A tyrosine on a helix, with a proline and an isoleucine for neighbours, marks the site we are looking at. It belongs to an N-acetyltransferase from Paenibacillus, and facing it is an 84-residue minibinder. Every structure and every effect on binding here is predicted by computer, and none is measured at the bench.

Here is the target: MDRIRKMNVEDASLIAGWQYPEPYDLYSMDGSEEDIAELLNGDYVSARDDEGRLIGFYCTGISARVPGGYEAGIYDDNTLIDFGLGMKPKLTGQGHGVRFVEEGMGYVQTVFPGRGMRLVVAAFNGRAIRVYEKIGFRSICSFISLVNGVETEFICMVNDNAQLAPNTP

And here is the starting binder: MSNFDNRKLTEEELERIKEIMADFGLDEEDQQKVLEKIEKGENFKAARYMRRAIKRKYEETGDDEYDDNDADLLEVKKILFAQN

Backbone model:
């Protein structure tokens, strides 16, 4: 299926302009050429519905990381795939989250078979945390990262599917 | 994401980052651009520029062993994003 596509400049321009309402506005980009270039850096894919409409994005690796996680040491473990995602603002809060995350996980498993996953989520985002928990992510720690001068708590969550664990401990 | 704040680095931290950039083969022009961003408090942008510049250097030499998880590159992020 072509529901997941390599990021292109048209989708990147749309995504860079997405605005999330408070308190989720820290996830908003500013539409700048720098934000568009980041979305085109090779780590991102777009997500679409059955009608071909843009509904979100996924990213993997360093692009999914949060700066405060480095000092917290969560990125010292390179056996997990860092996973990032964003759903179109108007679609959030409408019961689509579990399916959206599951499709992103399926993509990651296709590209990185046999690897467990790690994501980082703002602690205030209870809606997203509940979705991740339903799918099998569990919290392993938290850390602080500064966002616009404000100490913001983030939670590191992992999903280490048993089928992915033959290379670990 | 330009929303993450940056801290000021000590002279020792700057020298360590310079050492790492030189070890990865960045020329003086690229090193200066990274350092200018750090001086402006734009550490997140500095990390992005550095990653791009190092990857370009590996492509120019045909070296396919670039690794985002290199220990020295991880150390750079720890320095740039420390919250002391």
């Amino acid at each position: 299926m072509d529901r997941i596509r390599k990021m292109n400049v048209e989708d990147a321009s749309l995504i860079a302009g997405w605005q999330y309402p408070e308190p989720y506005d820290l996830y908003s980009m500013d539409g700048s050429e720098e934000d568009i270039a980041e979305l085109l850096n090779g780590d991102y894919v777009s997500a679409r519905d059955d009608e071909g409409r843009l509904i979100g994005f996924y990213c993997t690796g360093i692009s999914a990381r949060v700066p405060g996680g480095y000092e917290a040491g969560i990125y010292d473990d390179n056996t997990l795939i860092d996973f990032g995602l964003g759903m179109k603002p108007k679609l959030t809060g409408q019961g689509h989250g579990v399916r959206f995350v599951e499709e992103g996980m399926g993509y990651v498993q296709t590209v990185f078979p046999g690897r467990g996953m790690r994501l980082v989520v703002a602690a205030f985002n209870g809606r997203a945390i509940r979705v991740y928990e339903k799918i099998g992510f569990r919290s392993i720690c938290s850390f602080i990262s500064l966002v616009n001068g404000v100490e913001t708590e983030f939670i590191c969550m992992v999903n280490d599917n048993a089928q992915l664990a033959p290379n670990t401990p | 994401m330009s929303n993450f704040d940056n801290r000021k680095l000590t002279e020792e931290e700057l020298e360590r980052i310079k050492e790492i950039m030189a070890d990865f083969g960045l020329d003086e022009e690229d090193q200066q651009k990274v350092l200018e961003k750090i001086e402006k408090g734009e550490n997140f942008k500095a990390a992005r520029y550095m990653r791009r510049a190092i990857k370009r250097k590996y492509e120019e030499t045909g070296d396919d062993e670039y690794d985002d998880n290199d220990a020295d590159l991880l150390e750079v992020k720890k320095i740039l994003f420390a919250q002391n």

That tyrosine is the target's Tyr70, and the binder's fourth helix lies against it. The third helix offers positive side chains to the target's Glu34, Glu38 and Asp43, while a loop near the binder's N-terminus reaches target Leu146 and Asn148. Each swap is made in the binder, on the best design so far, which we call the parent sequence.

We begin with Lys45His, which is predicted to be harmless but no help. The lysine, on the third helix, forms a salt bridge with target Glu34, whereas histidine only grazes that residue. This particular bridge appears dispensable, and the parent sequence stays as it is.

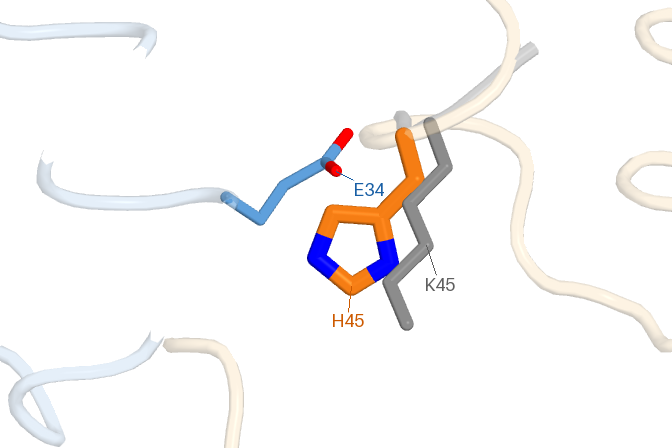
Lys45His beside target Glu34, with the old side chain gray, the new one orange and the target's residues blue. Each close-up shows one of several predicted models, with close polar atoms joined by dashes; only those that persist from model to model count as bonds in the text.

Asn3Ser comes out level in the prediction and is not kept. In the N-terminal loop, serine preserves the hydrogen bonds to the backbone of target Leu26 and Asn148 but drops the one to Ser28. Elsewhere, binder Arg52 picks up a salt bridge to target Glu38.

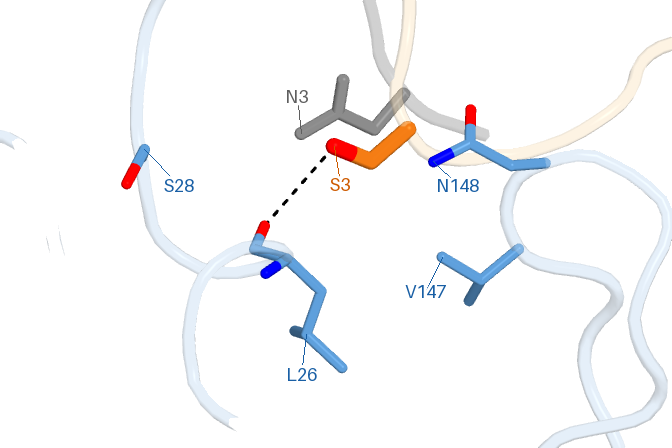
Asn3Ser with target Leu26, Ser28, Val147 and Asn148.

With Lys77Phe, the design is expected to be a much stronger binder. The lysine, on the fourth helix, rests against target Tyr70 alone, while phenylalanine reaches both Tyr70 and Ile62. The likely benefit is that a nonpolar ring covers this greasy patch better than a flexible, charged chain. Other contacts shift too: binder Arg52 and Lys55 engage target Asn41, Arg52 pairs with target Glu38, and binder Lys45 loses its bridge. This variant becomes the parent sequence.

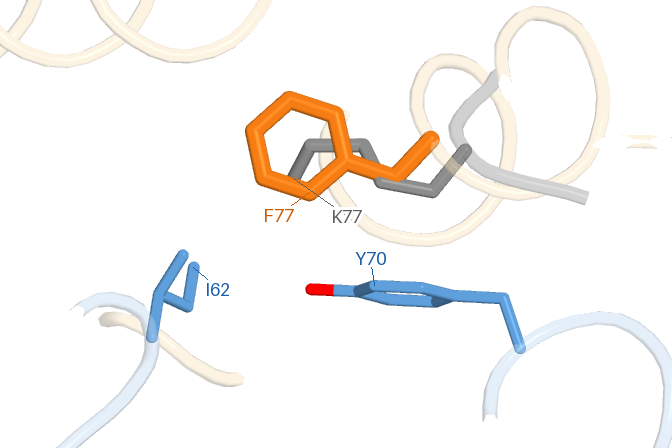
Lys77Phe with target Ile62 and Tyr70.

Lys55His is predicted to be harmful. From the third helix, the lysine donates a hydrogen bond to the backbone of target Asn41 and forms a salt bridge with Asp43. Histidine makes neither, probably because it is shorter and mostly uncharged, so we keep the lysine.

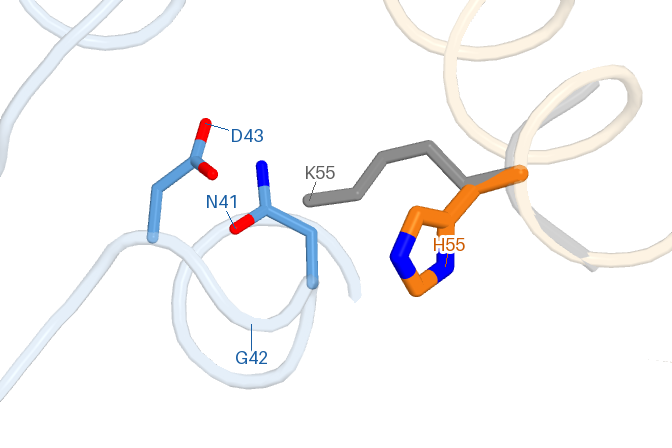
Lys55His with target Asn41, Gly42 and Asp43.

Arg48Lys + Asp68Glu + Lys78Arg comes out behind in the prediction, although every charge is conserved. On the third helix, position 48 still touches target Glu38 but loses a salt bridge to Asp35. In a binder loop, Glu68 remains near the like charge of target Asp43, and on the fourth helix Arg78 keeps hold of target Tyr70 and Asp76. Binder Leu74 also slips off that tyrosine. We cannot blame any single swap.

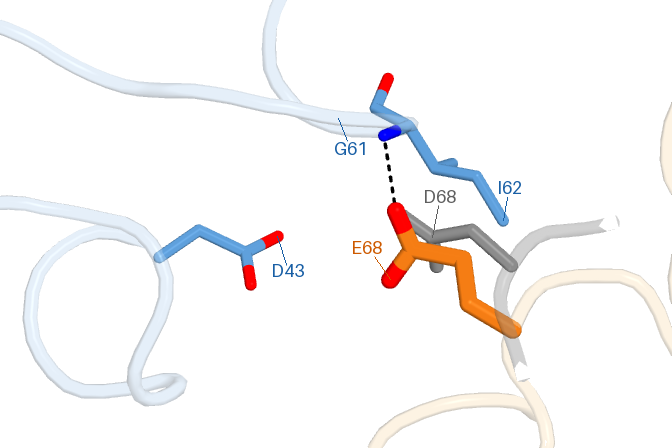
Asp68Glu with target Asp43, Gly61 and Ile62.

With Lys37Arg + Arg51His + Phe81Ser, the modelled interface improves. Arg37, on the second helix, makes a salt bridge to target Glu34, which the lysine hardly reaches. His51, on the third, stays against target Ile62 but gives up the arginine's links to Asp43 and Ser63. Ser81, on the fourth, still touches target Pro67 and Tyr70 and adds a hydrogen bond to the proline's backbone. The credit belongs to the set, and all three enter the parent sequence.

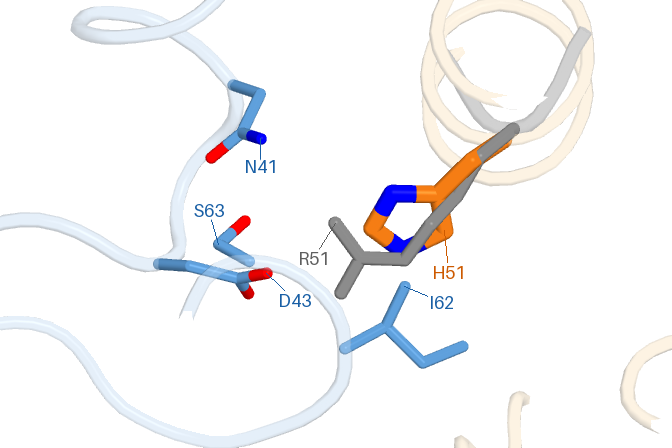
Arg51His with target Asn41, Asp43, Ile62 and Ser63.

Arg37Leu + Lys55Thr + Tyr66His is expected to be a far weaker binder. Leu37 cannot pair with target Glu34, and Thr55 lets go of target Asn41 and Asp43. Loop position 66 loses only a glancing touch on target Ile62. The missing positive charges are the plausible cause, though the swaps are not separated here.

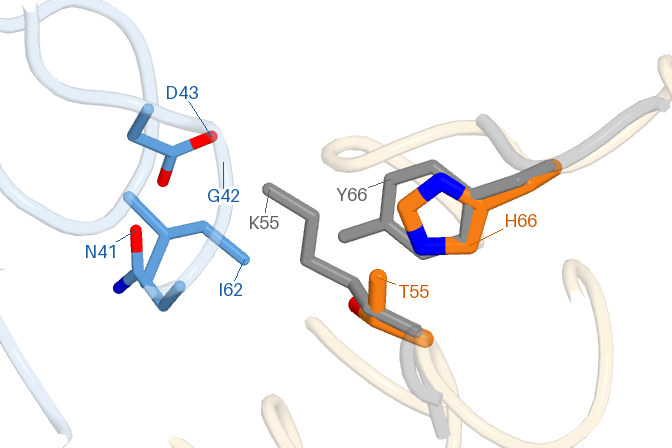
Lys55Thr + Tyr66His with target Asn41, Gly42, Asp43 and Ile62.

Asp68Arg + Ser81Phe + Gln83Lys leaves the prediction about where it is. Arg68 removes a negative charge near target Asp43 but loses contact with Ile62, and Phe81 gives up the serine's hydrogen bond. In the binder's tail, position 83 moves from target Leu146 to Glu71 and Ile144. Gains and losses may cancel, and the parent sequence stands.

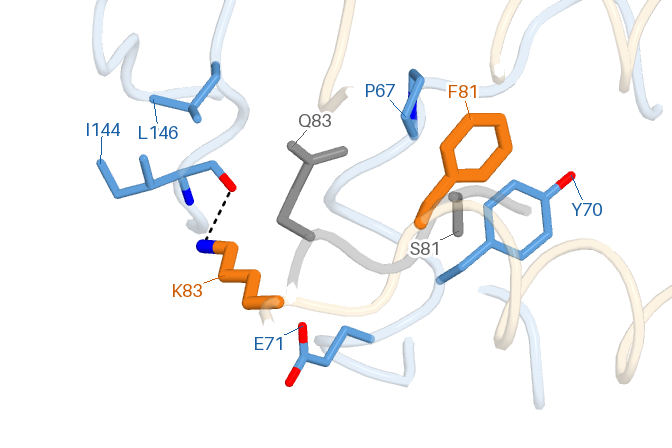
Ser81Phe + Gln83Lys with target Pro67, Tyr70, Glu71, Ile144 and Leu146.

Under Arg37Tyr, the modelled interface deteriorates. The salt bridge to target Glu34 gives way to a faint contact from a neutral ring. Because this swap comes alone, it is cleaner evidence that positive charge is useful here.

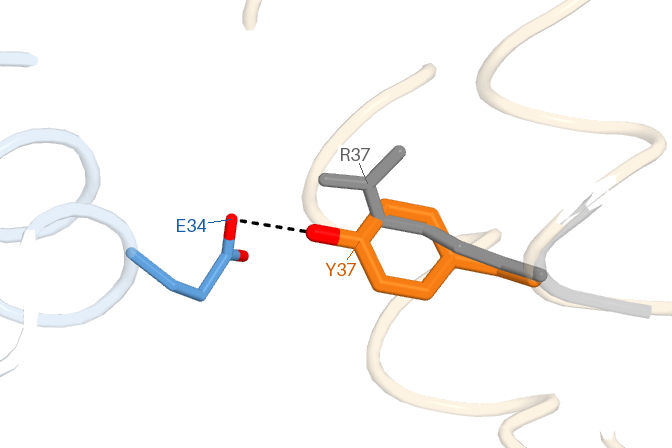
Arg37Tyr with target Glu34.

Arg37Lys is predicted to be harmless, with no gain to displace the arginine. In this setting lysine also bridges to target Glu34, so either positive side chain seems to serve. Notice that this reverses one of the three swaps adopted together, which suggests that their benefit does not depend on arginine itself.

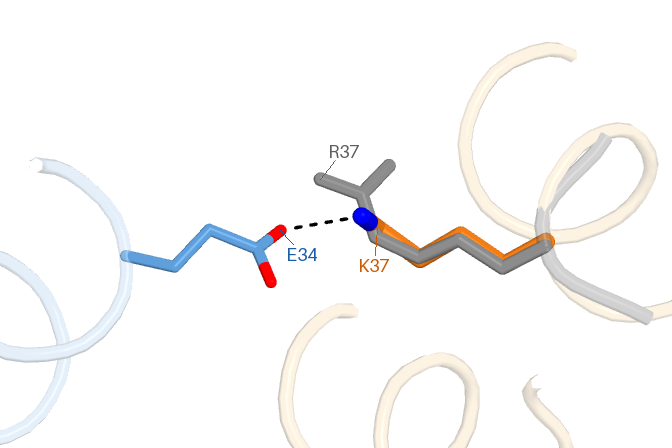
Arg37Lys with target Glu34.

Phe4Tyr makes no real difference to the prediction. Either ring, in the N-terminal loop, merely brushes target Gly149, so the added hydroxyl seems to have little to work with.

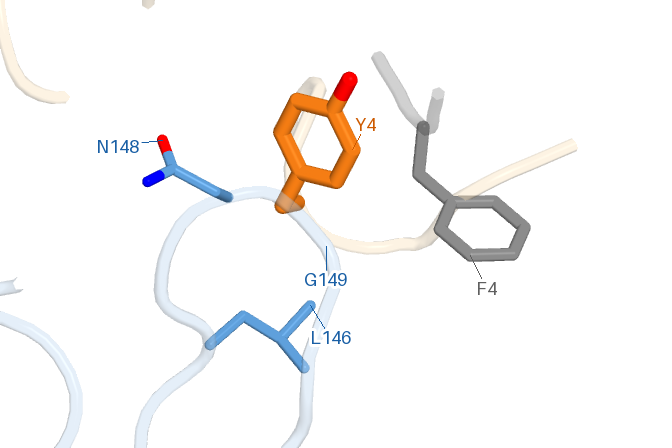
Phe4Tyr with target Leu146, Asn148 and Gly149, the old binder laid onto the new pose.

Arg52Trp is expected to be a weaker binder. From the third helix, the arginine pairs with both Glu34 and Glu38 of the target and lies along Ala37 and Asn41. Tryptophan retains only the Asn41 contact. Bulk is apparently no substitute for charge opposite these glutamates.

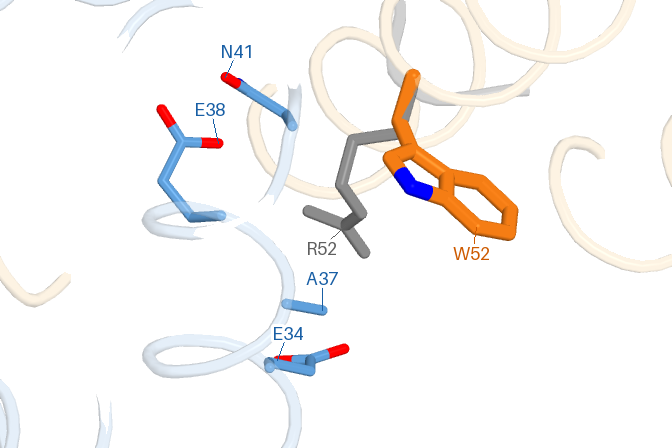
Arg52Trp with target Glu34, Ala37, Glu38 and Asn41.

Asp5Asn roughly ties with the parent sequence in the prediction. Although this loop residue touches the target in the starting design, by now neither aspartate nor asparagine holds a lasting contact, which may be why removing the charge matters so little.

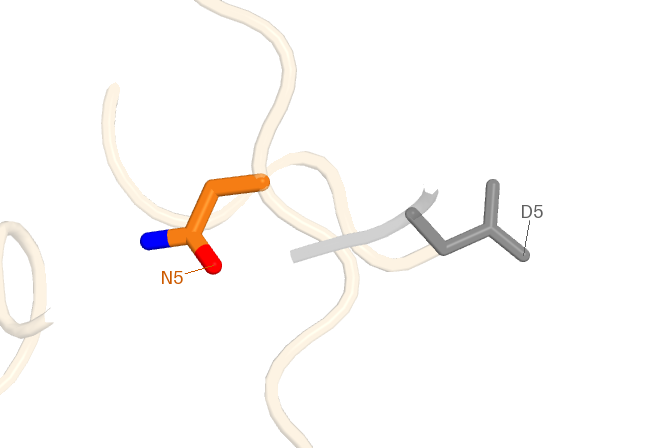
Asp5Asn, the old binder laid onto the new pose, with no target residue near enough to draw.

Arg48Ile + Tyr66Gly + Phe77Pro comes out far behind in the prediction. In the parent sequence, Arg48 pairs with target Glu38, Tyr66 skims target Ile62, and Phe77 covers target Ile62 and Tyr70. The variant cannot be placed reliably on the target, so we have no new contacts to read. Proline may disrupt the fourth helix as well as removing the ring, but that is an inference from general chemistry.

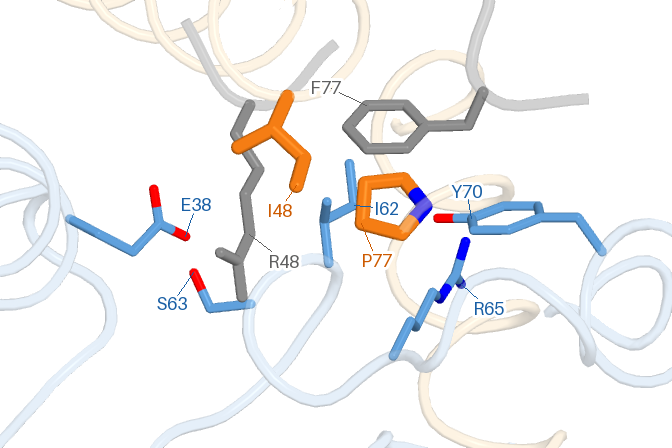
Arg48Ile + Phe77Pro laid onto the earlier design's pose, with target Glu38, Ile62, Ser63, Arg65 and Tyr70.

For Phe44His, the modelled interface holds steady. On the third helix, phenylalanine touches target Pro67 and Tyr70, and histidine keeps only the proline. A new hydrogen bond from binder Arg48 to the backbone of target Ile62 may compensate. We stay with phenylalanine.

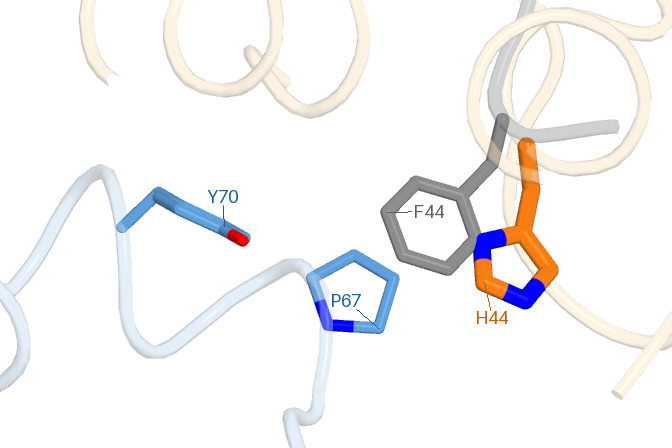
Phe44His with target Pro67 and Tyr70.

Phe44Val + Lys55Leu + Lys78Phe is predicted to be very harmful. Val44 keeps target Pro67 but not Tyr70, and Leu55 forfeits the bonds to target Asn41 and Asp43. Phe78 sits against target Tyr70 and Glu71 without the lysine's salt bridge to Asp76. Since His44 loses the same tyrosine contact at no evident cost, suspicion falls mainly on removing the lysines.

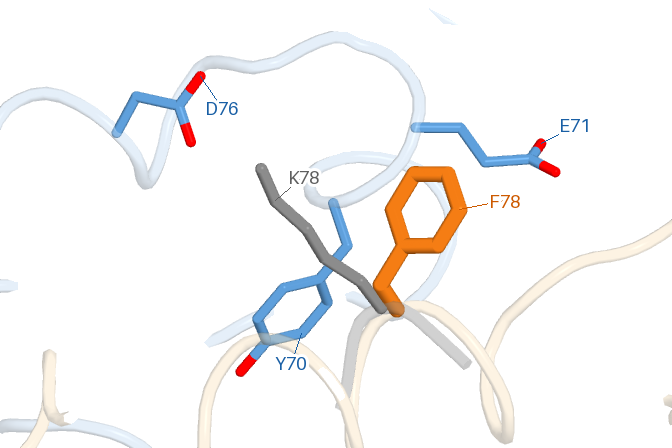
Lys78Phe with target Tyr70, Glu71 and Asp76.

With Ser2His + Lys55Ile + Ser81Val, the modelled interface deteriorates sharply. Near the N-terminus, His2 loses a marginal contact with target Asn148. Ile55 touches target Asn41 but lacks the lysine's hydrogen bond and salt bridge, and Val81 stays on target Pro67 and Tyr70 without the serine's hydrogen bond. Nonpolar contact seems not to repay the lost polar bonds, though each swap's share is unknown.

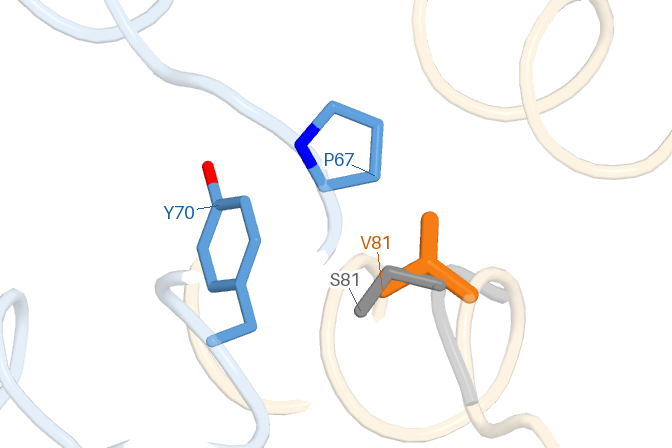
Ser81Val with target Pro67 and Tyr70.

Ser2Thr + Phe44Leu + Phe77Val is expected to be a weaker binder. Thr2 drifts from target Asn148, Leu44 keeps target Pro67 but loses Tyr70, and Val77 keeps target Tyr70 but loses Ile62. Binder Arg48 also loses its salt bridge, and binder Leu74 its contact with the tyrosine. The smaller side chains probably cover the nonpolar patch less fully than the rings do.

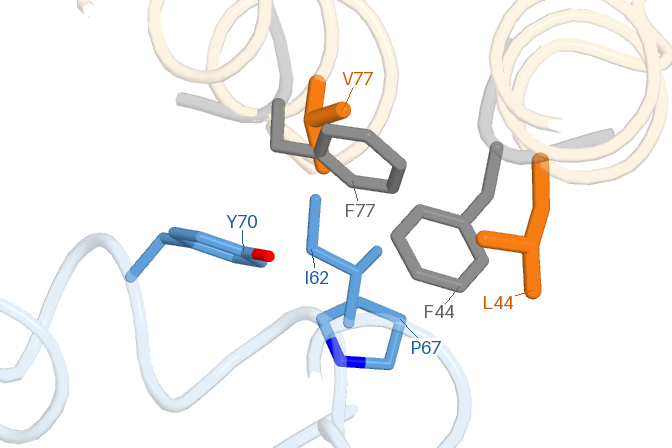
Phe77Val + Phe44Leu with target Ile62, Pro67 and Tyr70.

The best design overall, then, carries Lys37Arg + Arg51His + Lys77Phe + Phe81Ser. It comes out far ahead of the start in the prediction, and its interface is modelled with confidence.

Here is its sequence: MSNFDNRKLTEEELERIKEIMADFGLDEEDQQKVLERIEKGENFKAARYMHRAIKRKYEETGDDEYDDNDADLLEVFKILSAQN

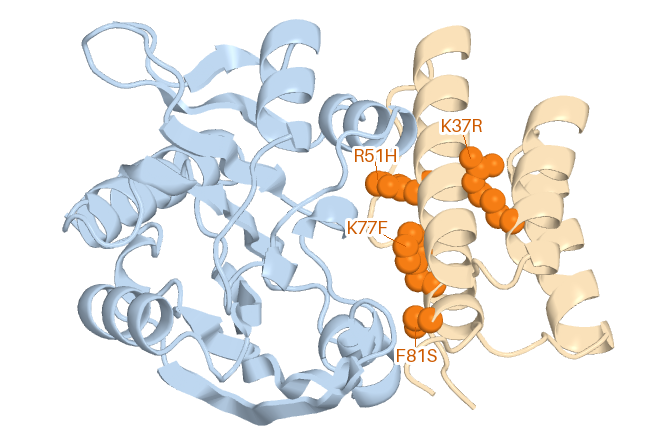
The whole final complex, with the target pale blue, the binder pale orange and the side chains that differ from the start as orange spheres.

So what does this target want from a binder? The predictions favor nonpolar cover over its Ile62, Pro67 and Tyr70. The clearest case is phenylalanine at binder position 77, spanning the isoleucine and the tyrosine, with binder Phe44, His51, Leu73, Leu74 and Ser81 around it. Position 44 also accepts histidine, and serine at 81 offers a hydrogen bond whose value is never tested alone.

Beside that patch, the predictions favor long, positive side chains: lysine or arginine at 37 for target Glu34, arginine at 52 for target Glu34 and Glu38, and lysine at 55 for target Asn41 and Asp43. Binder Arg48 and Lys78 fit the same pattern, though they change only in combinations. The swaps tried alone at position 45 and in the N-terminal loop matter little. What the predictions advise against is trading the charges at 37, 52 or 55 for neutral side chains, shrinking the ring at 77, or risking a proline in the helix that carries it.